# Side-chain replacements in a minibinder against an AraC effector-binding domain

The surface covered by the binder spanned several helices, strands and loops of the target, an AraC effector-binding domain-containing protein from the Terrabacteria group. It mixed aromatic and aliphatic patches with charged side chains. The binder had 91 residues and four helices.

Target sequence: MQKPEILLLDDIQLVGREYRTTLDNDQYFQDIPRFYNDFGANEHYLHIPNRAKPDLAYGVACHFADDESFSFLIGEEVSSVDPEPVEGLVPFVVPGGKYAMFKVGPLDEAQDVRRYIYGTWLPHSHYERREGPDFEVTDVCHNYFSSGVHVIIYIPLQ

Starting binder: MTLNELYKTSAKRILKIFENSDDPGRVGRKKVRQKAKEILKEIRKEVKDPKILRKIKKNLFRLIVSLFSSAGSSDNSDYFRAFLNRKGKKQ

Co-folded model of the target and the binder:
């Protein structure tokens, strides 16, 4: 497995569509790919105002509840949040701080990267996970990341 | 024990399921959820602060989602590839 890069990030202001799902009966496993398809097929990204990096799509699991439900937000970074809301879109701030960055090759390998992160790398590192969301970033136009990298996974660190 | 220590220990125990498997790609999501429930029962016996209990529960749910979900799941890659193709062409 590739060694992570350790980065200090500023807050990332997102605007995106918040989808609701659940761990119950593993529903989220079927739902999340369908949320991505909905976001693309219905072109929800076109309604995002002030798009800072339109080639990058963010995915963030958030708003976990005691009943095993949670949100998956799909969106983009914005340079500012408009005072007028757009129907179906919500702002979300990825907190700044220290992150470990893990590059994922073809999408078929992301599950192995996630298992490596939490099962091997983190437990044997001198780092501890910081409370807050991890997130993934997809380079949908292949303009930002190095060749062969489509997704980067970011894990918050203390 | 701190929240971070509880999480780190719990995550290691959950992912041990993959290390003991001859074919880690065949490890079922049900087994992982069942293990998480066992761990939460143990933690509930020793940790009485309800804020810590809620946080560890939500963090373990986040871990499960992180292991099996999103852009990187090979089982669901056809839907995600449709997203990539559509958004990339319509930028």
């Amino acid at each position: 497995m590739q060694k992570p890069e350790i980065l200090l990030l500023d807050d990332i202001q997102l605007v995106g569509r918040e989808y609701r799902t659940t761990l119950d009966n593993d529903q989220y496993f079927q739902d999340i790919p369908r949320f991505y398809n909905d976001f693309g097929a219905n072109e929800h990204y076109l309604h995002i105002p002030n798009r800072a990096k339109p080639d990058l799509a963010y995915g963030v699991a958030c708003h976990f509840a005691d009943d095993e439900s949670f949100s998956f937000l799909i969106g983009e970074e914005v340079s500012s949040v408009d005072p007028e809301p757009v129907e179906g879109l919500v702002p979300f701030v990825v907190p700044g701080g220290k992150y470990a960055m893990f590059k994922v090759g073809p999408l078929d390998e992301a599950q192995d990267v996630r298992r490596y992160i939490y099962g091997t790398w983190l437990p044997h590192s001198h780092y501890e996970r910081r409370e807050g969301p991890d997130f993934e970033v997809t380079d949908v136009c292949h303009n930002y990341f190095s060749s062969g990298v489509h997704v980067i996974i970011y894990i918050p660190l203390q | 024990m701190t929240l971070n220590e509880l999480y780190k220990t719990s995550a290691k125990r959950i992912l041990k399921i993959f290390e003991n498997s001859d074919d880690p790609g065949r490890v079922g999501r049900k087994k992982v959820r069942q293990k998480a429930k066992e761990i939460l029962k143990e933690i509930r016996k020793e940790v009485k602060d309800p804020k810590i209990l809620r946080k560890i529960k939500k963090n373990l749910f986040r871990l499960i989602v992180s292991l099996f979900s999103s852009a990187g799941s090979s089982d669901n890659s056809d839907y995600f590839r449709a997203f990539l193709n559509r958004k990339g062409k319509k930028q």

Nothing was measured in the laboratory; every structure and every effect described here was computed. Each variant was built from, and compared with, the best design up to that point, called the reference.

## F68Y and G88R

In the starting binder, Phe68 on helix 3 packed against target Tyr28, while the loop residue Gly88 grazed target Val140 and Cys141. With both replaced, predicted affinity rose, and the variant became the reference. Tyr68 reached target Phe29 as well as Tyr28, whereas Arg88 made no steady contact. Broader aromatic packing was a plausible cause, although neither replacement was tested alone.

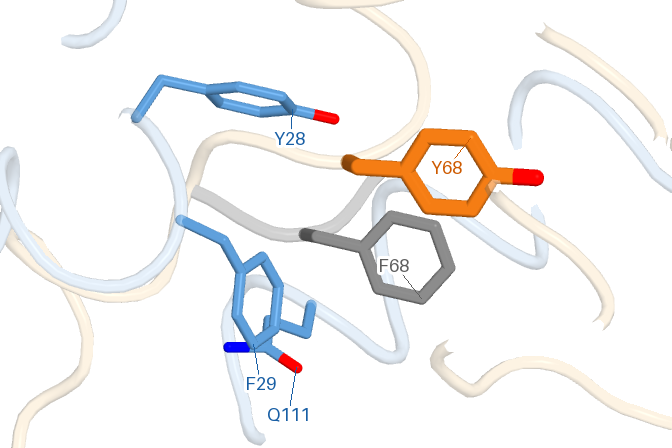
F68Y beside target Tyr28, Phe29 and Gln111, with the old side chain gray, the new one orange and target residues blue. The close-ups each come from a single predicted structure, whose polar contacts are dashed; the text counts only contacts that most of the models share.

## L15K and S70T

Binder Leu15, on helix 1, rested on target Tyr118, and loop residue Ser70 lay lightly against target Ala110, Gln111, Arg114 and Glu136. The variant was predicted to bind far worse. Lys15 only brushed Tyr118 and Leu122, and Thr70 only Gln111. Exchanging a hydrophobic contact for a charged group may have been costly, but the threonine could also have contributed.

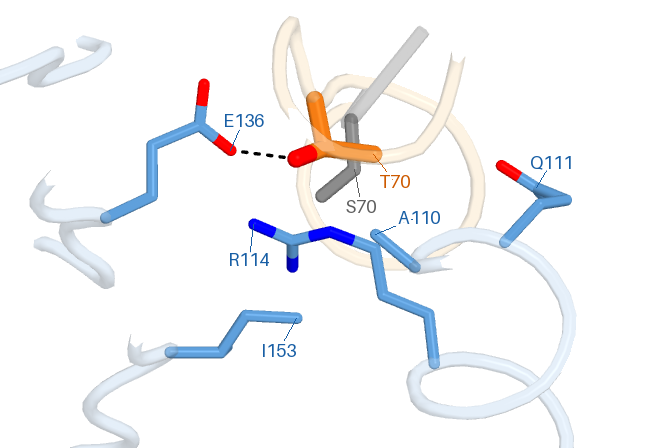
S70T with target Ala110, Gln111, Arg114, Glu136 and Ile153.

## G72L and Y79M

The binder's loop residue Gly72 had no steady partner, and Tyr79 on helix 4 scarcely met target Asn37. Predicted affinity fell sharply with these replacements. Leu72 packed on target Ala110 and Val151, and Met79 on target Pro33, Arg34 and Asn37, but helix 1 lost contacts, including that of Phe18 with target Tyr118. The added local packing may have come at the expense of the fit elsewhere.

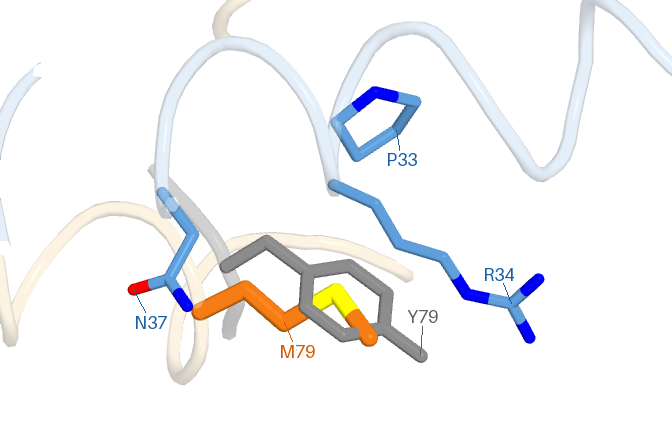
Y79M with target Pro33, Arg34 and Asn37.

## R26L and D75E

Arg26 on binder helix 2 skimmed target Asp26 and Gln30, and loop residue Asp75 had no lasting contact. Replacing both left predicted affinity about level, so the reference was retained. Leu26 remained at the fringe of target Asp26 and Glu75 found no partner, suggesting that both positions were peripheral.

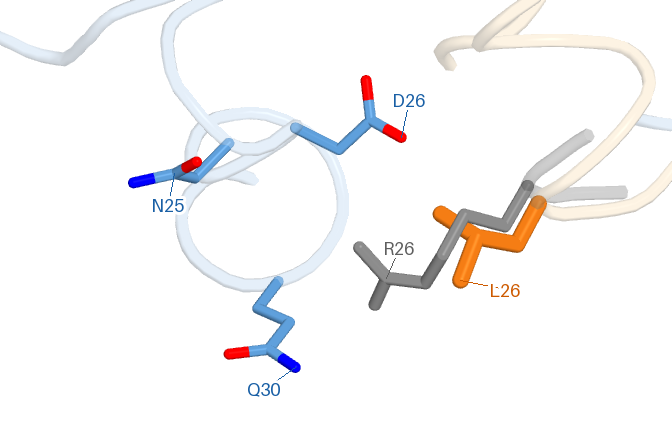
R26L with target Asn25, Asp26 and Gln30.

## F61K

Phe61, on binder helix 3, packed against target Leu23, Phe64 and Glu68. The lysine variant was predicted to bind better and became the reference. Lys61 kept the packing on Leu23 and Phe64 and added hydrogen bonds to the backbone of target Ala65 and Asp67. Lysine probably suited this spot because its aliphatic stem could cover the hydrophobic residues while its amino group reached the loop's carbonyls.

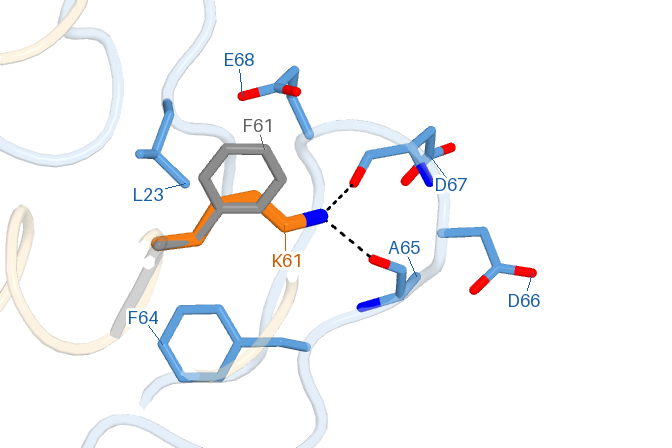
F61K with target Leu23, Phe64, Ala65, Asp66, Asp67 and Glu68.

## K57R

Binder Lys57, also on helix 3, made only glancing contact with target Asp66. Arginine produced no appreciable change in predicted affinity and was not adopted. It touched Asp66 just as lightly, consistent with an exposed position that accepted either basic side chain.

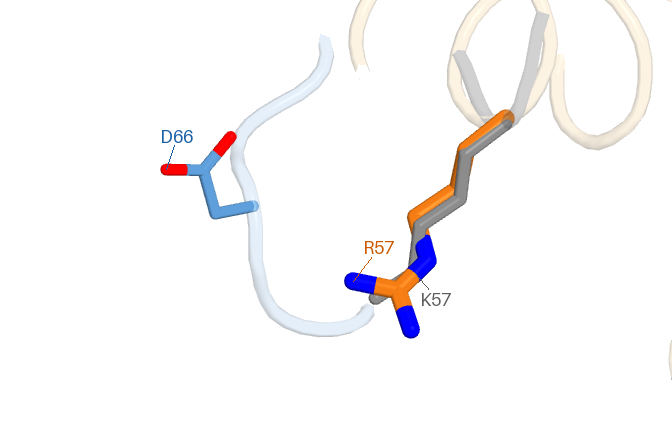
K57R with target Asp66.

## F83W

On binder helix 4, Phe83 lay against target Gly40, Tyr45 and Val140. The tryptophan variant was predicted to bind about as well, and phenylalanine stayed. Trp83 kept those partners, extended to target Phe39, Asp55 and Ala57, and hydrogen-bonded to Asp55. The site evidently had room for a larger ring, but the contacts did not explain the lack of a gain.

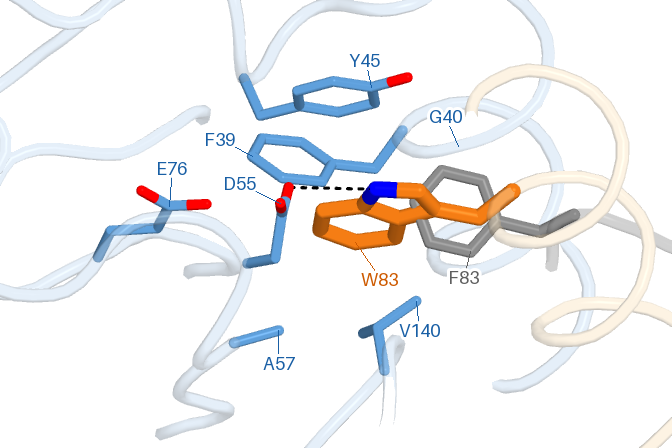
F83W with target Phe39, Gly40, Tyr45, Asp55, Ala57, Glu76 and Val140.

## R29K

Arg29 on binder helix 2 packed against target Asp26 and formed a salt bridge with it. Although the replacement preserved the charge, predicted affinity dropped steeply. The complex could not be modelled with confidence, so no new contacts could be assigned. Arginine's longer reach and broad, flat guanidinium group may have mattered more than charge alone.

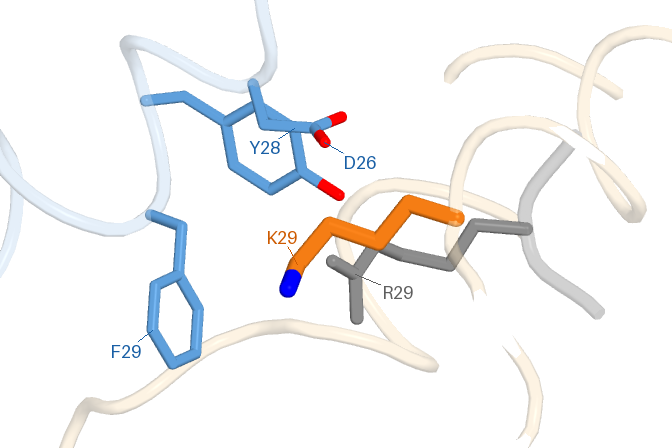
R29K with target Asp26, Tyr28 and Phe29.

## K58Y

Binder Lys58, on helix 3, packed on target Phe64, hydrogen-bonded to its backbone and formed a salt bridge with target Asp66. Predicted affinity was essentially unchanged with tyrosine, which was not kept. Tyr58 packed on Phe64 and Ala65 and hydrogen-bonded to Asp66, while binder Lys57 took over the salt bridge. One set of interactions appeared to substitute for the other.

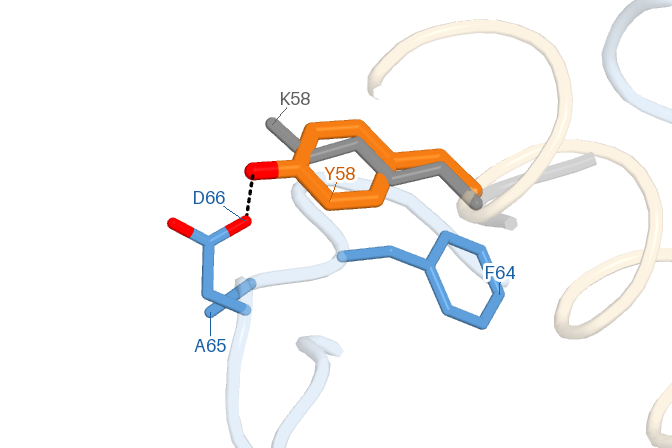
K58Y with target Phe64, Ala65 and Asp66.

## Y7F and N59L

Tyr7 on binder helix 1 hydrogen-bonded to target Arg129 and packed on Arg130 and Glu131, while Asn59 on helix 3 grazed target Glu131 and Gly132. This variant was predicted to bind better, and both replacements were carried forward. Phe7 settled against target Tyr118 and Arg129, Leu59 also packed on Arg129, and binder Asn4 gained a hydrogen bond to target Glu128. Nonpolar groups may have fitted better around the tyrosine ring and arginine stem, though the individual effects were unresolved.

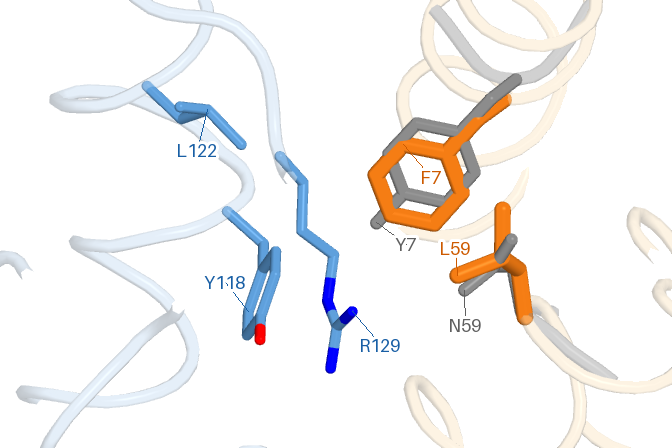
Y7F and N59L with target Tyr118, Leu122 and Arg129, the old binder laid onto the new pose.

## V65M

Val65 on binder helix 3 sat against target Leu23 and Phe70. With methionine, the design was predicted to bind much worse, and no reliable arrangement of the complex emerged. The likeliest reading was that this hydrophobic site fitted a compact side chain and lacked room for a longer one.

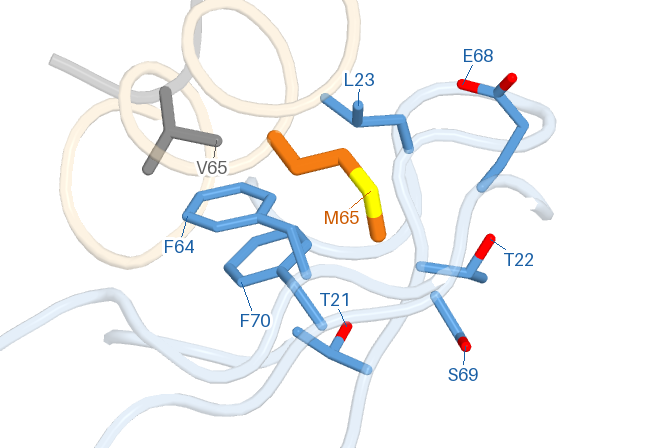
V65M with target Leu23, Phe64, Glu68, Phe70 and neighbors, the variant laid onto the earlier design's pose.

## R33K and G72P

Arg33 on binder helix 2 formed a salt bridge with target Asp26, and Gly72 lightly touched target Glu109, Ala110 and Val151. A large fall in predicted affinity followed. Lys33 bonded instead to the backbone of target Leu23, Pro72 packed on target Tyr36, and binder Ser66 lost a hydrogen bond to target Arg114. Both variants lacking Gly72 thus fared badly, perhaps because the loop needed glycine's flexibility, but each carried another replacement.

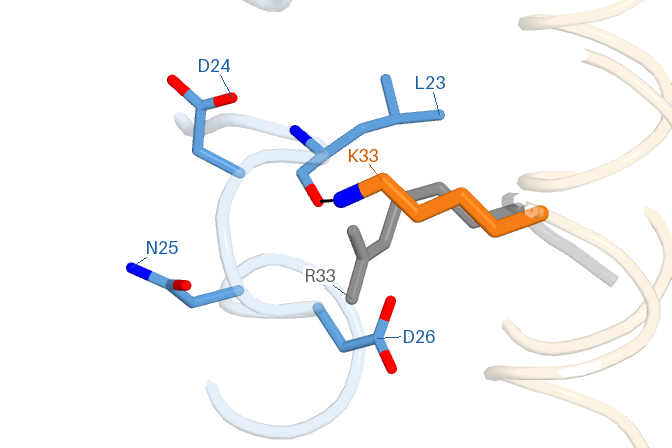
R33K with target Leu23, Asp24, Asn25 and Asp26.

## K55E and S66M

On binder helix 3, Lys55 formed a salt bridge with target Glu131, and Ser66 hydrogen-bonded to target Arg114 and Asp134. The double variant was predicted to bind far worse. Glu55 placed a negative charge beside Glu131, and Met66 kept the backbone bond to Arg114 but offered only packing in place of the hydroxyl's bonds. Repulsion, the lost hydrogen bonds or both could have been responsible.

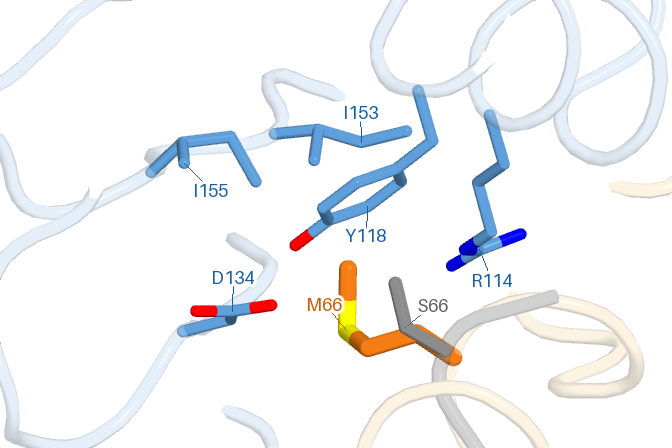
S66M with target Arg114, Tyr118, Asp134, Ile153 and Ile155.

## K61T and V65I

Binder Lys61 bonded to the backbone of target Ala65 and Asp67, and Val65 packed on target Leu23 and Phe70. Predicted affinity fell substantially when both were replaced. Thr61 still packed on target Leu23 and Phe64 but lost the backbone bonds, while Ile65 left Leu23 and contacted target Ala61, Phe64 and Phe70. The result fitted a preference for a long donor at 61 and a compact residue at 65, without separating the two.

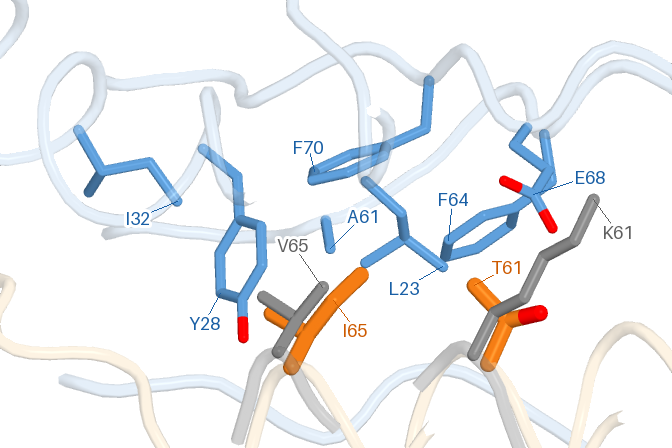
V65I and K61T with target Leu23, Tyr28, Ile32, Ala61, Phe64, Glu68 and Phe70.

## S69V

Binder Ser69, in the loop after helix 3, packed on target Arg114 and hydrogen-bonded to target Glu136. Valine made little difference to predicted affinity and was not retained. Val69 packed on target Tyr28 and Ile32, while binder Ser70 assumed the contacts with Arg114 and Glu136, which may have compensated.

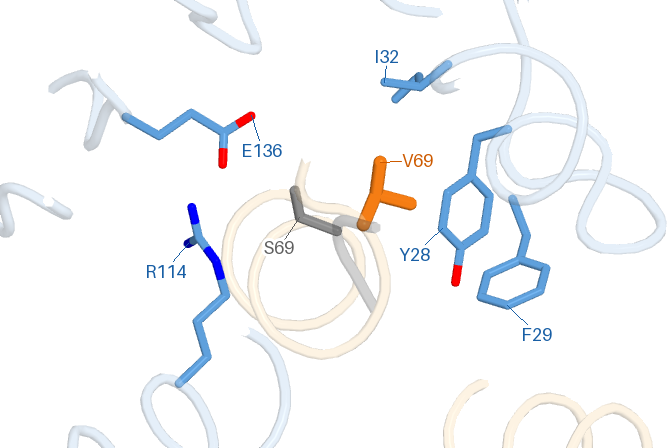
S69V with target Tyr28, Phe29, Ile32, Arg114 and Glu136.

## S69V and L84F

The same replacement of Ser69, the partner of target Arg114 and Glu136, was combined with one at binder Leu84, which packed on target Val140 from helix 4. The variant was predicted to bind much like the reference, which stood. Here Val69 packed on target Phe72 and made a backbone hydrogen bond to Arg114, while Phe84 only brushed Val140. The differing placements of Val69 suggested an adaptable stretch of loop.

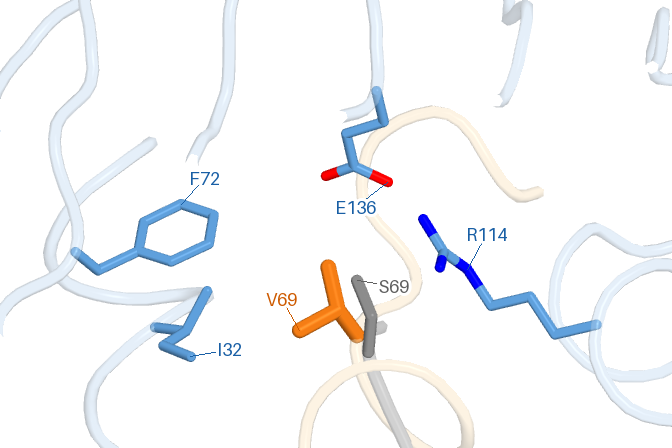
S69V with target Ile32, Phe72, Arg114 and Glu136.

## D75K and F80M

Binder Asp75 had no steady partner, and Phe80 on helix 4 rested on target Thr138. Predicted affinity held roughly constant, and neither replacement was kept. Lys75 likewise made no lasting contact, and Met80 packed on Thr138 and Val140. Position 75 appeared indifferent to charge, and position 80 did not seem to require a ring.

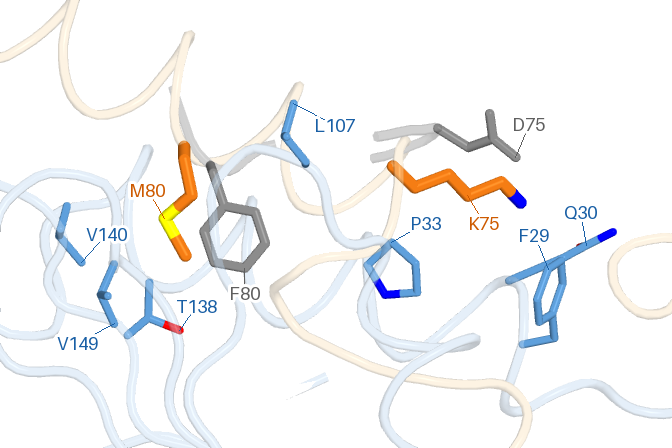
F80M and D75K with target Phe29, Pro33, Thr138, Val140 and neighbors.

## L15F and L63T

Binder Leu15 packed on target Arg115, Tyr118 and Gly119, and Leu63 on helix 3 also met Tyr118. The variant was predicted to bind far worse. The binder shifted on the target: Phe15 lay against Tyr118, Leu122 and Arg129, Thr63 still touched Tyr118, and the start of helix 1 lost its hold on target Glu128 and Glu131. A bulkier residue at 15, a smaller polar one at 63, or both may have upset the fit around Tyr118.

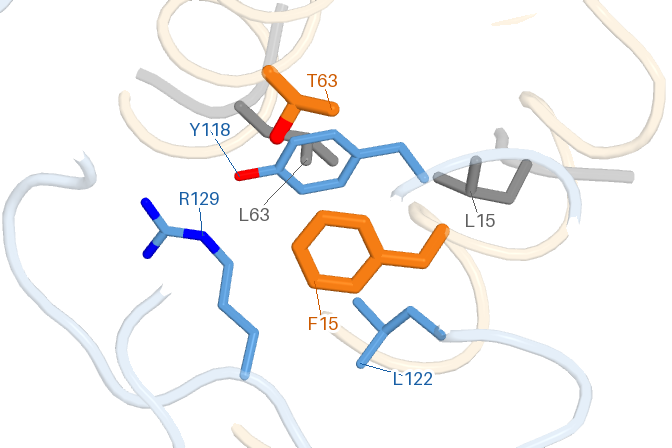
L15F and L63T with target Tyr118, Leu122 and Arg129, the old binder laid onto the new pose.

## The final design and the target's preferences

The best design carried Y7F, N59L, F61K, F68Y and G88R. It was predicted to bind far better than the starting binder, and its interface was modelled with confidence.

Final binder: MTLNELFKTSAKRILKIFENSDDPGRVGRKKVRQKAKEILKEIRKEVKDPKILRKIKKLLKRLIVSLYSSAGSSDNSDYFRAFLNRKRKKQ

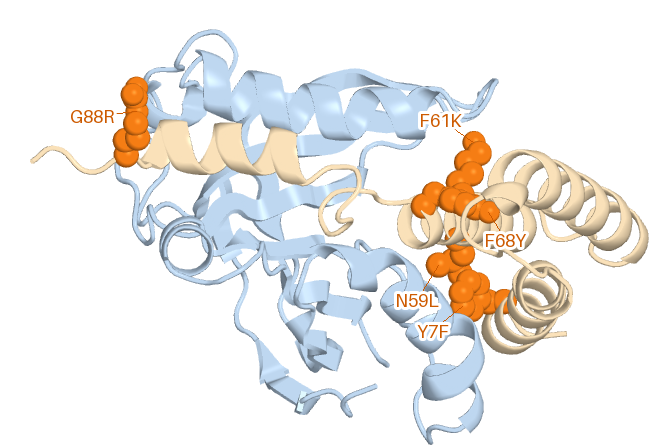
The final complex, with the target pale blue, the binder pale orange and side chains that differ from the start as orange spheres.

The predictions favored an interface centered on binder helix 3. Against the target's Leu23, Phe64 and Phe70, they favored a compact valine at 65 and a lysine at 61, long enough to pack and also bond to the loop backbone. Tyr68 covered target Tyr28 and Phe29, and Arg29, which lysine could not replace, lay against target Asp26 and Phe29.

Around target Tyr118 and Arg129, the preferred designs had phenylalanine at 7 and leucine at 15, 59 and 63. They kept a positive charge at 55 for target Glu131 and a small hydroxyl at 66 for target Arg114 and Asp134, although the evidence for these positions came from paired replacements. Helix 4 supplied hydrophobic side chains at 80, 83 and 84 near target Thr138 and Val140 and tolerated some variation, as did binder positions 26, 57, 58, 69 and 75.

The predictions argued most directly against methionine at 65 and lysine at 29. Less certainly, they argued against removing Gly72, shortening Lys61, placing an acid beside target Glu131, or altering the leucines on target Tyr118. Additional contacts alone were no reliable guide to higher predicted affinity.